The target was an HTH marR-type domain-containing protein from Cytophagales.

Target sequence: MTDPEFDILDELYFVTPFAALRQKTGLPAAELTQHLRSLLERGLIRSYWPDPDTELAYEESSFGALSQDCLFLASKEGLLQHNTR

Starting minibinder sequence: SIEEYKEERKIESRKQIQRAFAGDEEKLKEIKEILKKMFAAPSNEELLEAAFELKGVLIEKIEDEEVIEILHDVLVFLVDDIKIVEEMVEKLKQ

Computed backbone of the complex, before any changes:
Amino acid sequence: MTDPEFDILDELYFVTPFAALRQKTGLPAAELTQHLRSLLERGLIRSYWPDPDTELAYEESSFGALSQDCLFLASKEGLLQHNTR
Amino acid sequence: SIEEYKEERKIESRKQIQRAFAGDEEKLKEIKEILKKMFAAPSNEELLEAAFELKGVLIEKIEDEEVIEILHDVLVFLVDDIKIVEEMVEKLKQ
């Protein structure tokens, strides 16, 4: 797990929209999207659109266009890796 | 599968907390820090202490039986031995 991924997971204990993640992590949108893509591909976070109760299946081809409108939440595995001793 | 069901329950517990404390960012931050303490607990004794802390915050907005269910879900997530989990849950019910 990279340092930016750790910081992102720290903000995803509760469902958090992309804009709030940008503010809390200080990452540019393009960099945040790349990290979110990596976390989604590894099953460490889940994504939602257009609301916190509608899970969006991750698709590589569409994620770049949708990411800034999504919300995210750390999965069980994401929280376990975030808290690795 | 059973693993997917357990994952969905734990996700639902965090969403339930978030809904109950909506608009109270200070409390949500406090709950997050307690959850981190639970995940990082070096012993069952420290885990149980953190679980009591979480209970004390959650009961402000969530019914007692629901709080116990949330605590159970988090403990099952962290503790492999179900007998230990059940012992902890019984203590938390008091």
């Amino acid at each position: 797990m990279t340092d930016p991924e750790f910081d992102i997971l720290d903000e995803l204990y509760f469902v958090t929209p992309f804009a709030a993640l940008r503010q809390k992590t200080g990452l540019p949108a393009a960099e945040l999207t790349q990290h979110l893509r990596s976390l989604l591909e590894r099953g460490l976070i889940r994504s939602y659109w257009p609301d916190p109760d509608t899970e969006l299946a991750y698709e590589e081809s569409s994620f770049g266009a949708l990411s800034q409108d999504c919300l995210f939440l750390a999965s069980k595995e994401g929280l376990l890796q975030h808290n690795t001793r | 599968s059973i693993e997917e069901y357990k994952e969905e329950r734990k996700i639902e517990s965090r969403k339930q907390i978030q809904r109950a404390f909506a608009g109270d960012e200070e409390k949500l931050k406090e709950i997050k820090e307690i959850l981190k303490k639970m995940f990082a607990a070096p012993s069952n004794e420290e885990l149980l202490e953190a679980a009591f802390e979480l209970k004390g915050v959650l009961i402000e907005k969530i019914e007692d039986e629901e709080v116990i269910e949330i605590l159970h879900d988090v403990l099952v997530f962290l503790v492999d031995d179900i007998k230990i989990v059940e012992e902890m849950v019984e203590k938390l019910k008091q």

All structures and outcomes were computed rather than measured, with each effect judged by comparing predicted interfaces.

## Step 1: Position 35

The first swap was L to K at position 35, in binder helix 2, where the leucine rested against target Y13. The substitution sharply reduced predicted affinity, and the starting design remained the incumbent. K35 still touched Y13 and added a hydrogen bond to it, but binder R14 and I31 lost their packing against target F14. A charge was probably a poor fit beside this aromatic patch.

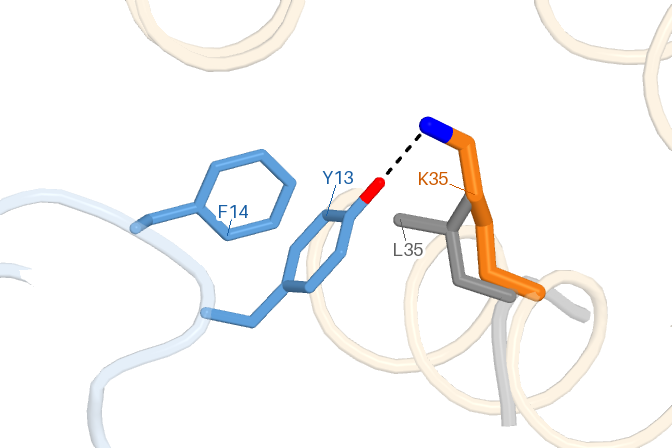
L to K at position 35 near target Y13 and F14, with the old side chain gray, the new one orange and target residues blue. Only one of the repeated predictions is pictured each time, with dashes for its possible hydrogen bonds; the text counts only contacts that most of the models share.

## Step 2: Position 14

In helix 1, binder R14 hydrogen-bonded to the backbone of target Y13 and A74 and lay against F14, L73 and L79. Applied here, R to Y at position 14 was predicted to be highly detrimental to binding, and it was dropped. Tyrosine retained only the F14 contact, although binder K15 gained a salt bridge to target D53. The rigid ring apparently could not reproduce arginine's reach and multiple hydrogen bonds.

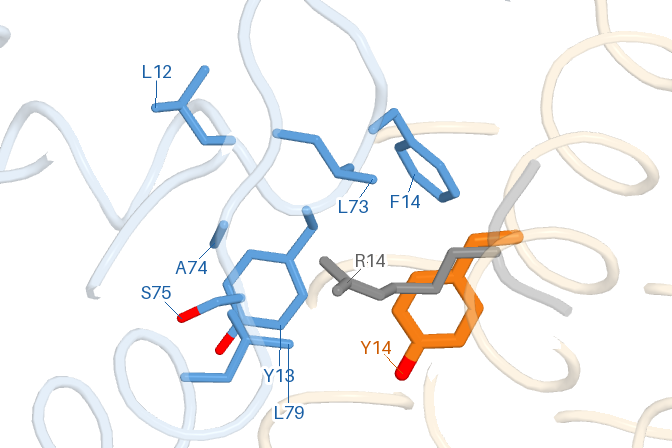
R to Y at position 14, with target Y13, F14, L73, A74 and L79.

## Step 3: Position 36

The swap of K to R at position 36 changed a helix 2 residue that formed a salt bridge with target D10 and touched Y13. The binding outlook was computed to be neutral, so the incumbent stood. Arginine preserved both interactions, suggesting that either long, positive side chain suited the site.

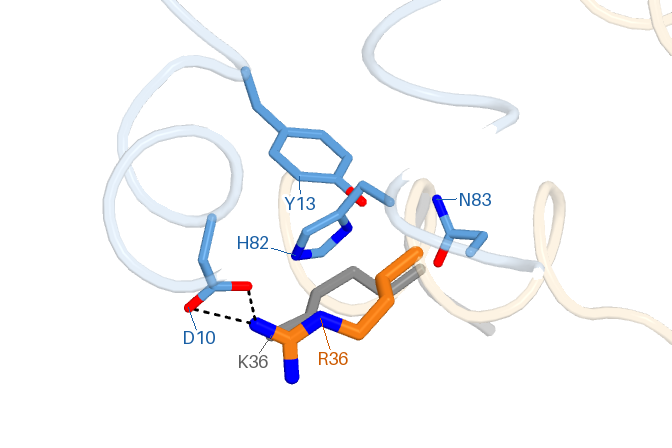
K to R at position 36, with target D10, Y13, H82 and N83.

## Step 4: Position 18

Binder Q18, in helix 1, contacted target F14 and V15 and hydrogen-bonded to the V15 backbone. Per the model, Q to I at position 18 probably impaired recognition severely, and it was discarded. Isoleucine reached only F14, while binder R14 lost its packing against F14 and binder K15 lost its own against V15. Disengagement from V15 was a likely cause.

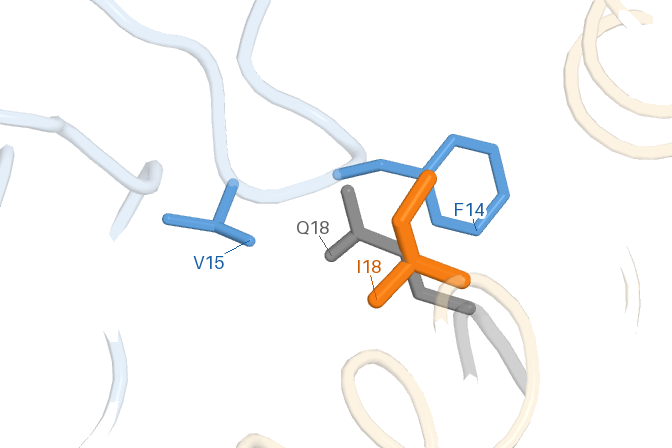
Q to I at position 18, with target F14 and V15.

## Step 5: Position 40

Next came A to R at position 40, in helix 2, where alanine had no lasting contact with the target. The substitution enhanced predicted affinity, and this variant became the incumbent. R40 lay against target N83 and hydrogen-bonded to it. Reaching this polar partner seemed to outweigh the loss of contact between binder I31 and target F14.

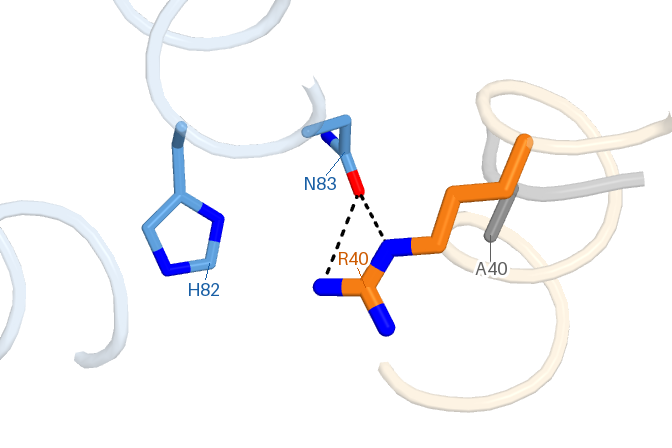
A to R at position 40, with target H82 and N83.

## Step 6: Position 77

Binder F77, in helix 4, leaned on target K76. Applied to the incumbent, F to V at position 77 was predicted to benefit binding, and it was carried forward alongside R40. Valine kept the K76 contact, and binder E7 gained one with target S75. The smaller side chain may have let the neighboring surfaces settle together.

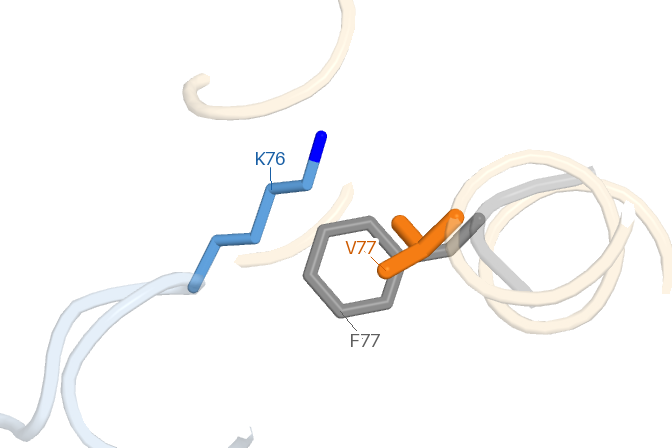
F to V at position 77, with target K76.

## Step 7: Position 18

The swap of Q to E at position 18 replaced the glutamine that touched target F14 and V15 and bonded to the V15 backbone. The predicted binding outlook was strongly negative, so glutamine stayed. Like isoleucine, glutamate held on to F14 but lost V15. Although similar in size to glutamine, it carried a charge and lacked a side-chain hydrogen bond donor, which probably made it ill suited to lie against V15.

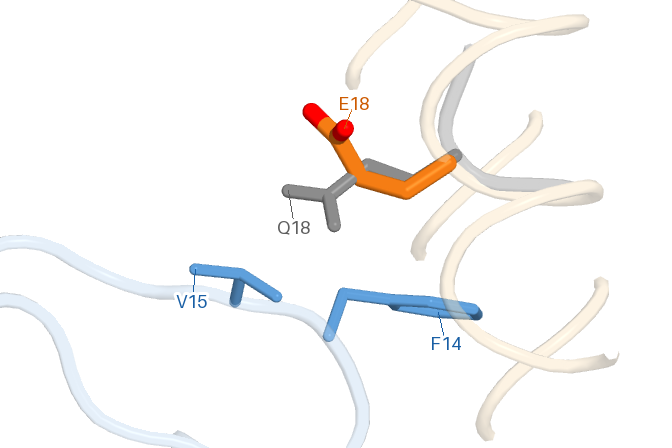
Q to E at position 18, with target F14 and V15.

## Step 8: Position 76

Binder V76, in helix 4, had no regular partner on the target. Per the model, V to A at position 76 probably left recognition intact, and the incumbent was retained. Alanine found no partner either, so trimming this side chain presumably removed nothing from the interface.

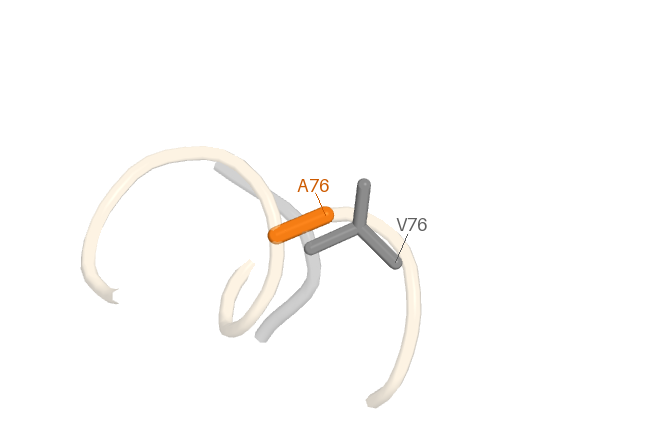
V to A at position 76, with no target residue near enough to draw.

## Step 9: Position 10

In helix 1, K to F at position 10 replaced a lysine that only grazed target L79. The substitution raised predicted affinity and joined R40 and V77 in the incumbent. F10 packed against target K76 and L79. Its ring probably offered a better nonpolar surface to the leucine and to the hydrocarbon stem of the target lysine.

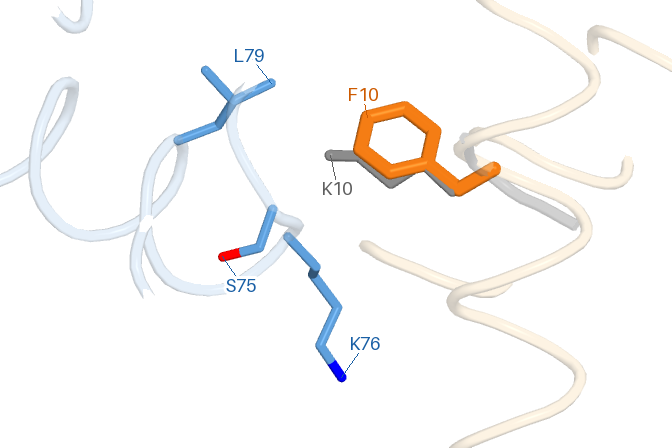
K to F at position 10, with target S75, K76 and L79.

## Step 10: Position 7

Binder E7, in helix 1, touched target S75 and K76 and hydrogen-bonded to the K76 backbone. The swap of E to I at position 7 was predicted to be neutral for binding and was not kept. Isoleucine preserved only the K76 packing. Either the lost interactions contributed little or nonpolar contact made up for them.

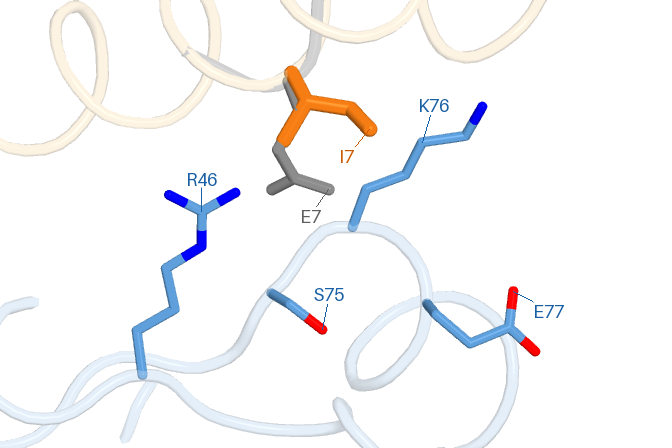
E to I at position 7, with target R46, S75, K76 and E77.

## Step 11: Position 8

The swap of E to Y at position 8 removed a helix 1 glutamate that formed a salt bridge with target R46 but sat near the like-charged target E55. The modelled outlook for binding was neutral, leaving the incumbent in place. Tyrosine made no persistent target contact. Losing an attraction and a repulsion together may have balanced out.

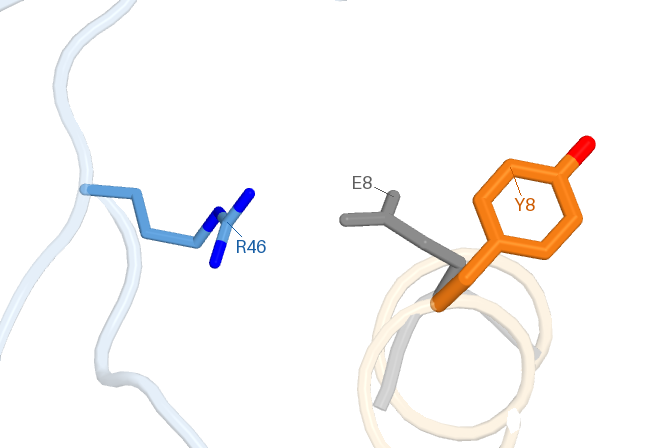
E to Y at position 8, with target R46.

## Step 12: Position 31

In the incumbent, I31 of helix 2 was again touching target F14. According to the model, I to G at position 31 probably preserved recognition, and the swap was set aside. Glycine gave up the contact, which suggested that this position was a dispensable part of the packing around F14.

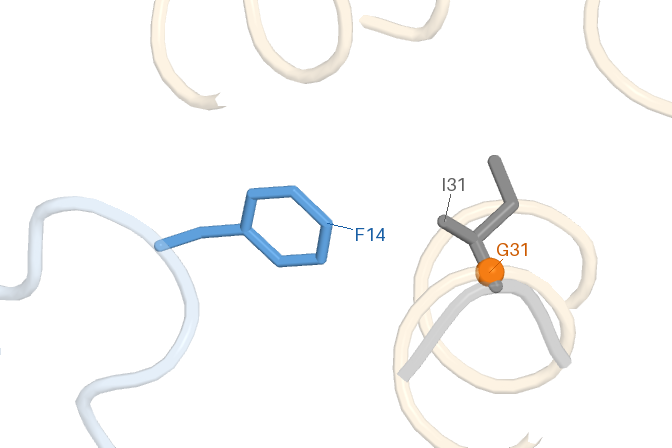
I to G at position 31, with target F14.

## Step 13: Position 82

In helix 5, I to E at position 82 altered a residue with no sustained target contact. The substitution was neutral with respect to predicted affinity and was not adopted. Glutamate also stayed clear of the target, probably too far away for its charge to matter.

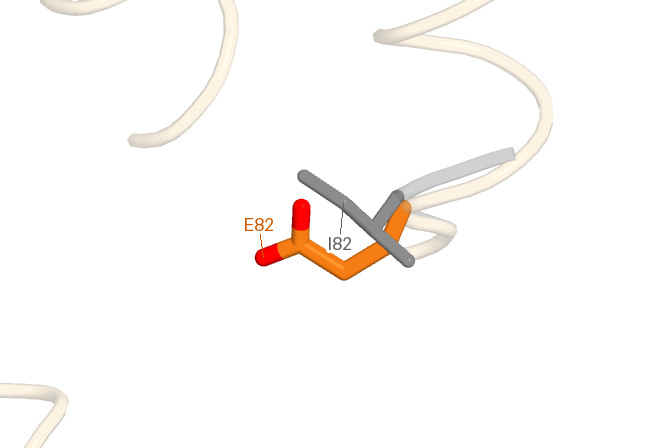
I to E at position 82, with no target residue within drawing distance.

## Step 14: Position 18

The swap of Q to F at position 18 again replaced the glutamine that packed against target F14 and V15 and bonded to the latter's backbone. It was predicted to be neutral for binding, and the incumbent kept Q18.

Phenylalanine lost the hydrogen bond but contacted both residues. Elsewhere, binder E7 gained a salt bridge to target R46, and binder K15 lost touch with V15. Set beside isoleucine and glutamate, this result suggested that packing against V15 from position 18 mattered more than the hydrogen bond itself.

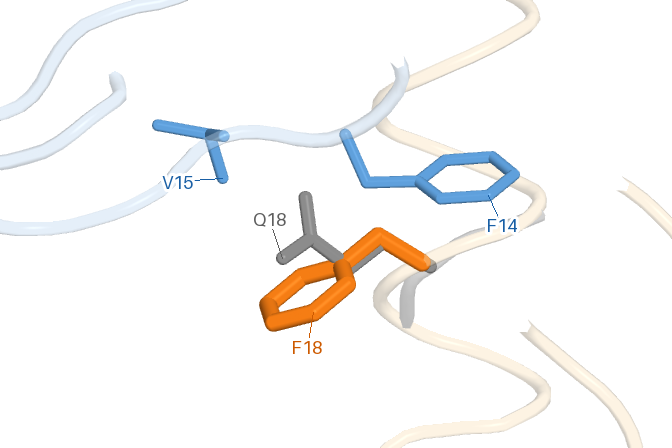
Q to F at position 18, with target F14 and V15.

## Step 15: Position 50

Binder A50, in helix 3, did not consistently meet the target. For A to V at position 50, the computed binding outlook was neutral, and alanine stayed. Valine made no lasting contact either, so its extra bulk presumably fell outside the interface.

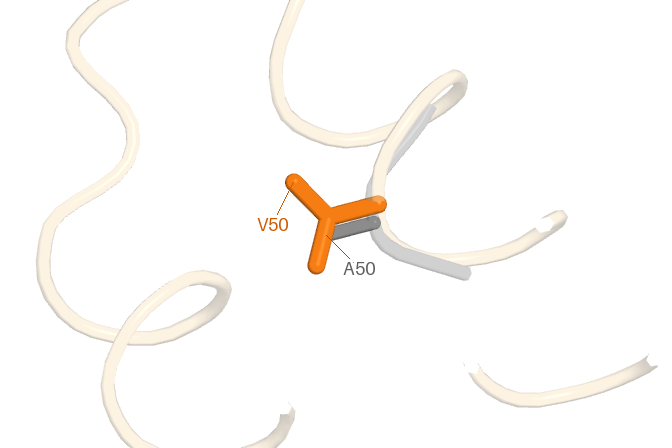
A to V at position 50, with no target residue close enough to show.

## Step 16: Position 30

The swap of E to K at position 30 reversed the charge of a helix 2 residue that lacked a stable target partner. Per the model, it probably left recognition unchanged, and the incumbent stood. Lysine likewise went unpaired with the target, which likely explained the indifference to charge.

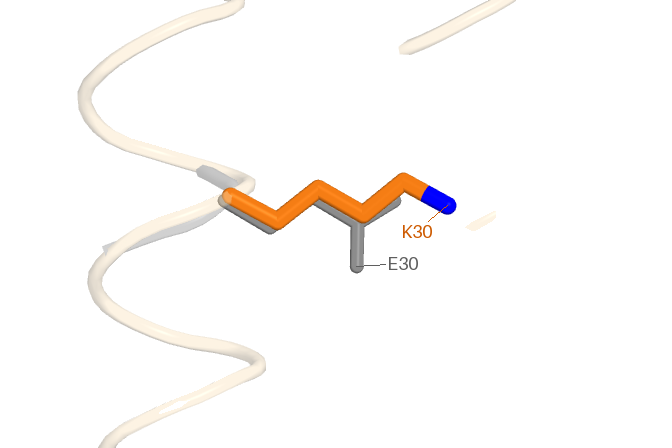
E to K at position 30, with no target residue near enough to appear.

## Step 17: Position 11

Binder I11, in helix 1, sat against target R46 and L73. The substitution of I to F at position 11 left predicted affinity about the same and was not retained. Phenylalanine kept both contacts and added target S75, while binder K15 reached L73. However, binder E3 lost a salt bridge to target K76, and binder E7 parted from S75. These gains and losses may have cancelled.

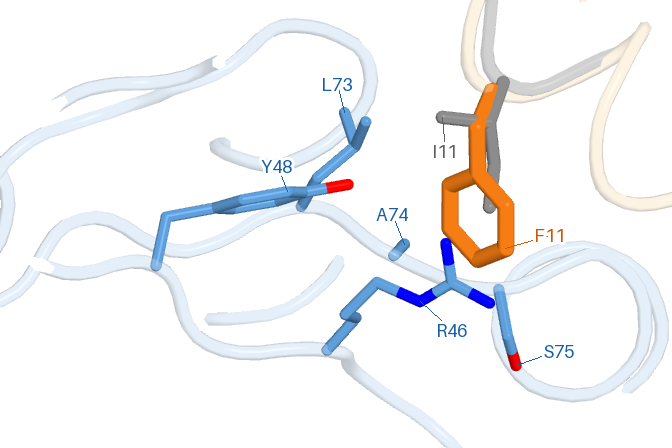
I to F at position 11, with target R46, Y48, L73, A74 and S75.

## What the predictions favored

The best design combined A to R at position 40, F to V at position 77 and K to F at position 10. Its predicted binding was far better than that of the starting design, and its interface was modelled with confidence.

Final sequence: SIEEYKEERFIESRKQIQRAFAGDEEKLKEIKEILKKMFRAPSNEELLEAAFELKGVLIEKIEDEEVIEILHDVLVVLVDDIKIVEEMVEKLKQ

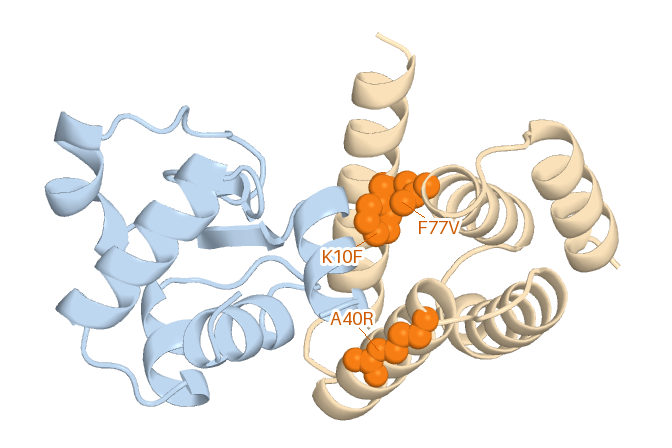
The whole final complex, with the target pale blue, the binder pale orange and the side chains that differ from the start as orange spheres.

The predictions favored a binder that held the target's Y13, F14 and V15 loop through positions 14, 18 and 35. That meant arginine at 14 to bond with the target backbone, nonpolar leucine at 35 against Y13, and a side chain at 18 that reached both F14 and V15, as glutamine and phenylalanine did. Along the target helix running from K76 to N83, they preferred an aromatic ring at binder position 10, a compact valine at 77 and a long, hydrogen-bonding arginine at 40. Either lysine or arginine at binder position 36 paired with target D10.

The swaps tried at binder positions 7, 8, 11 and 31, and those away from the interface, made little predicted difference. The choices to avoid were tyrosine at 14, isoleucine or glutamate at 18, and lysine at 35, each of which cost modelled contacts with the target loop.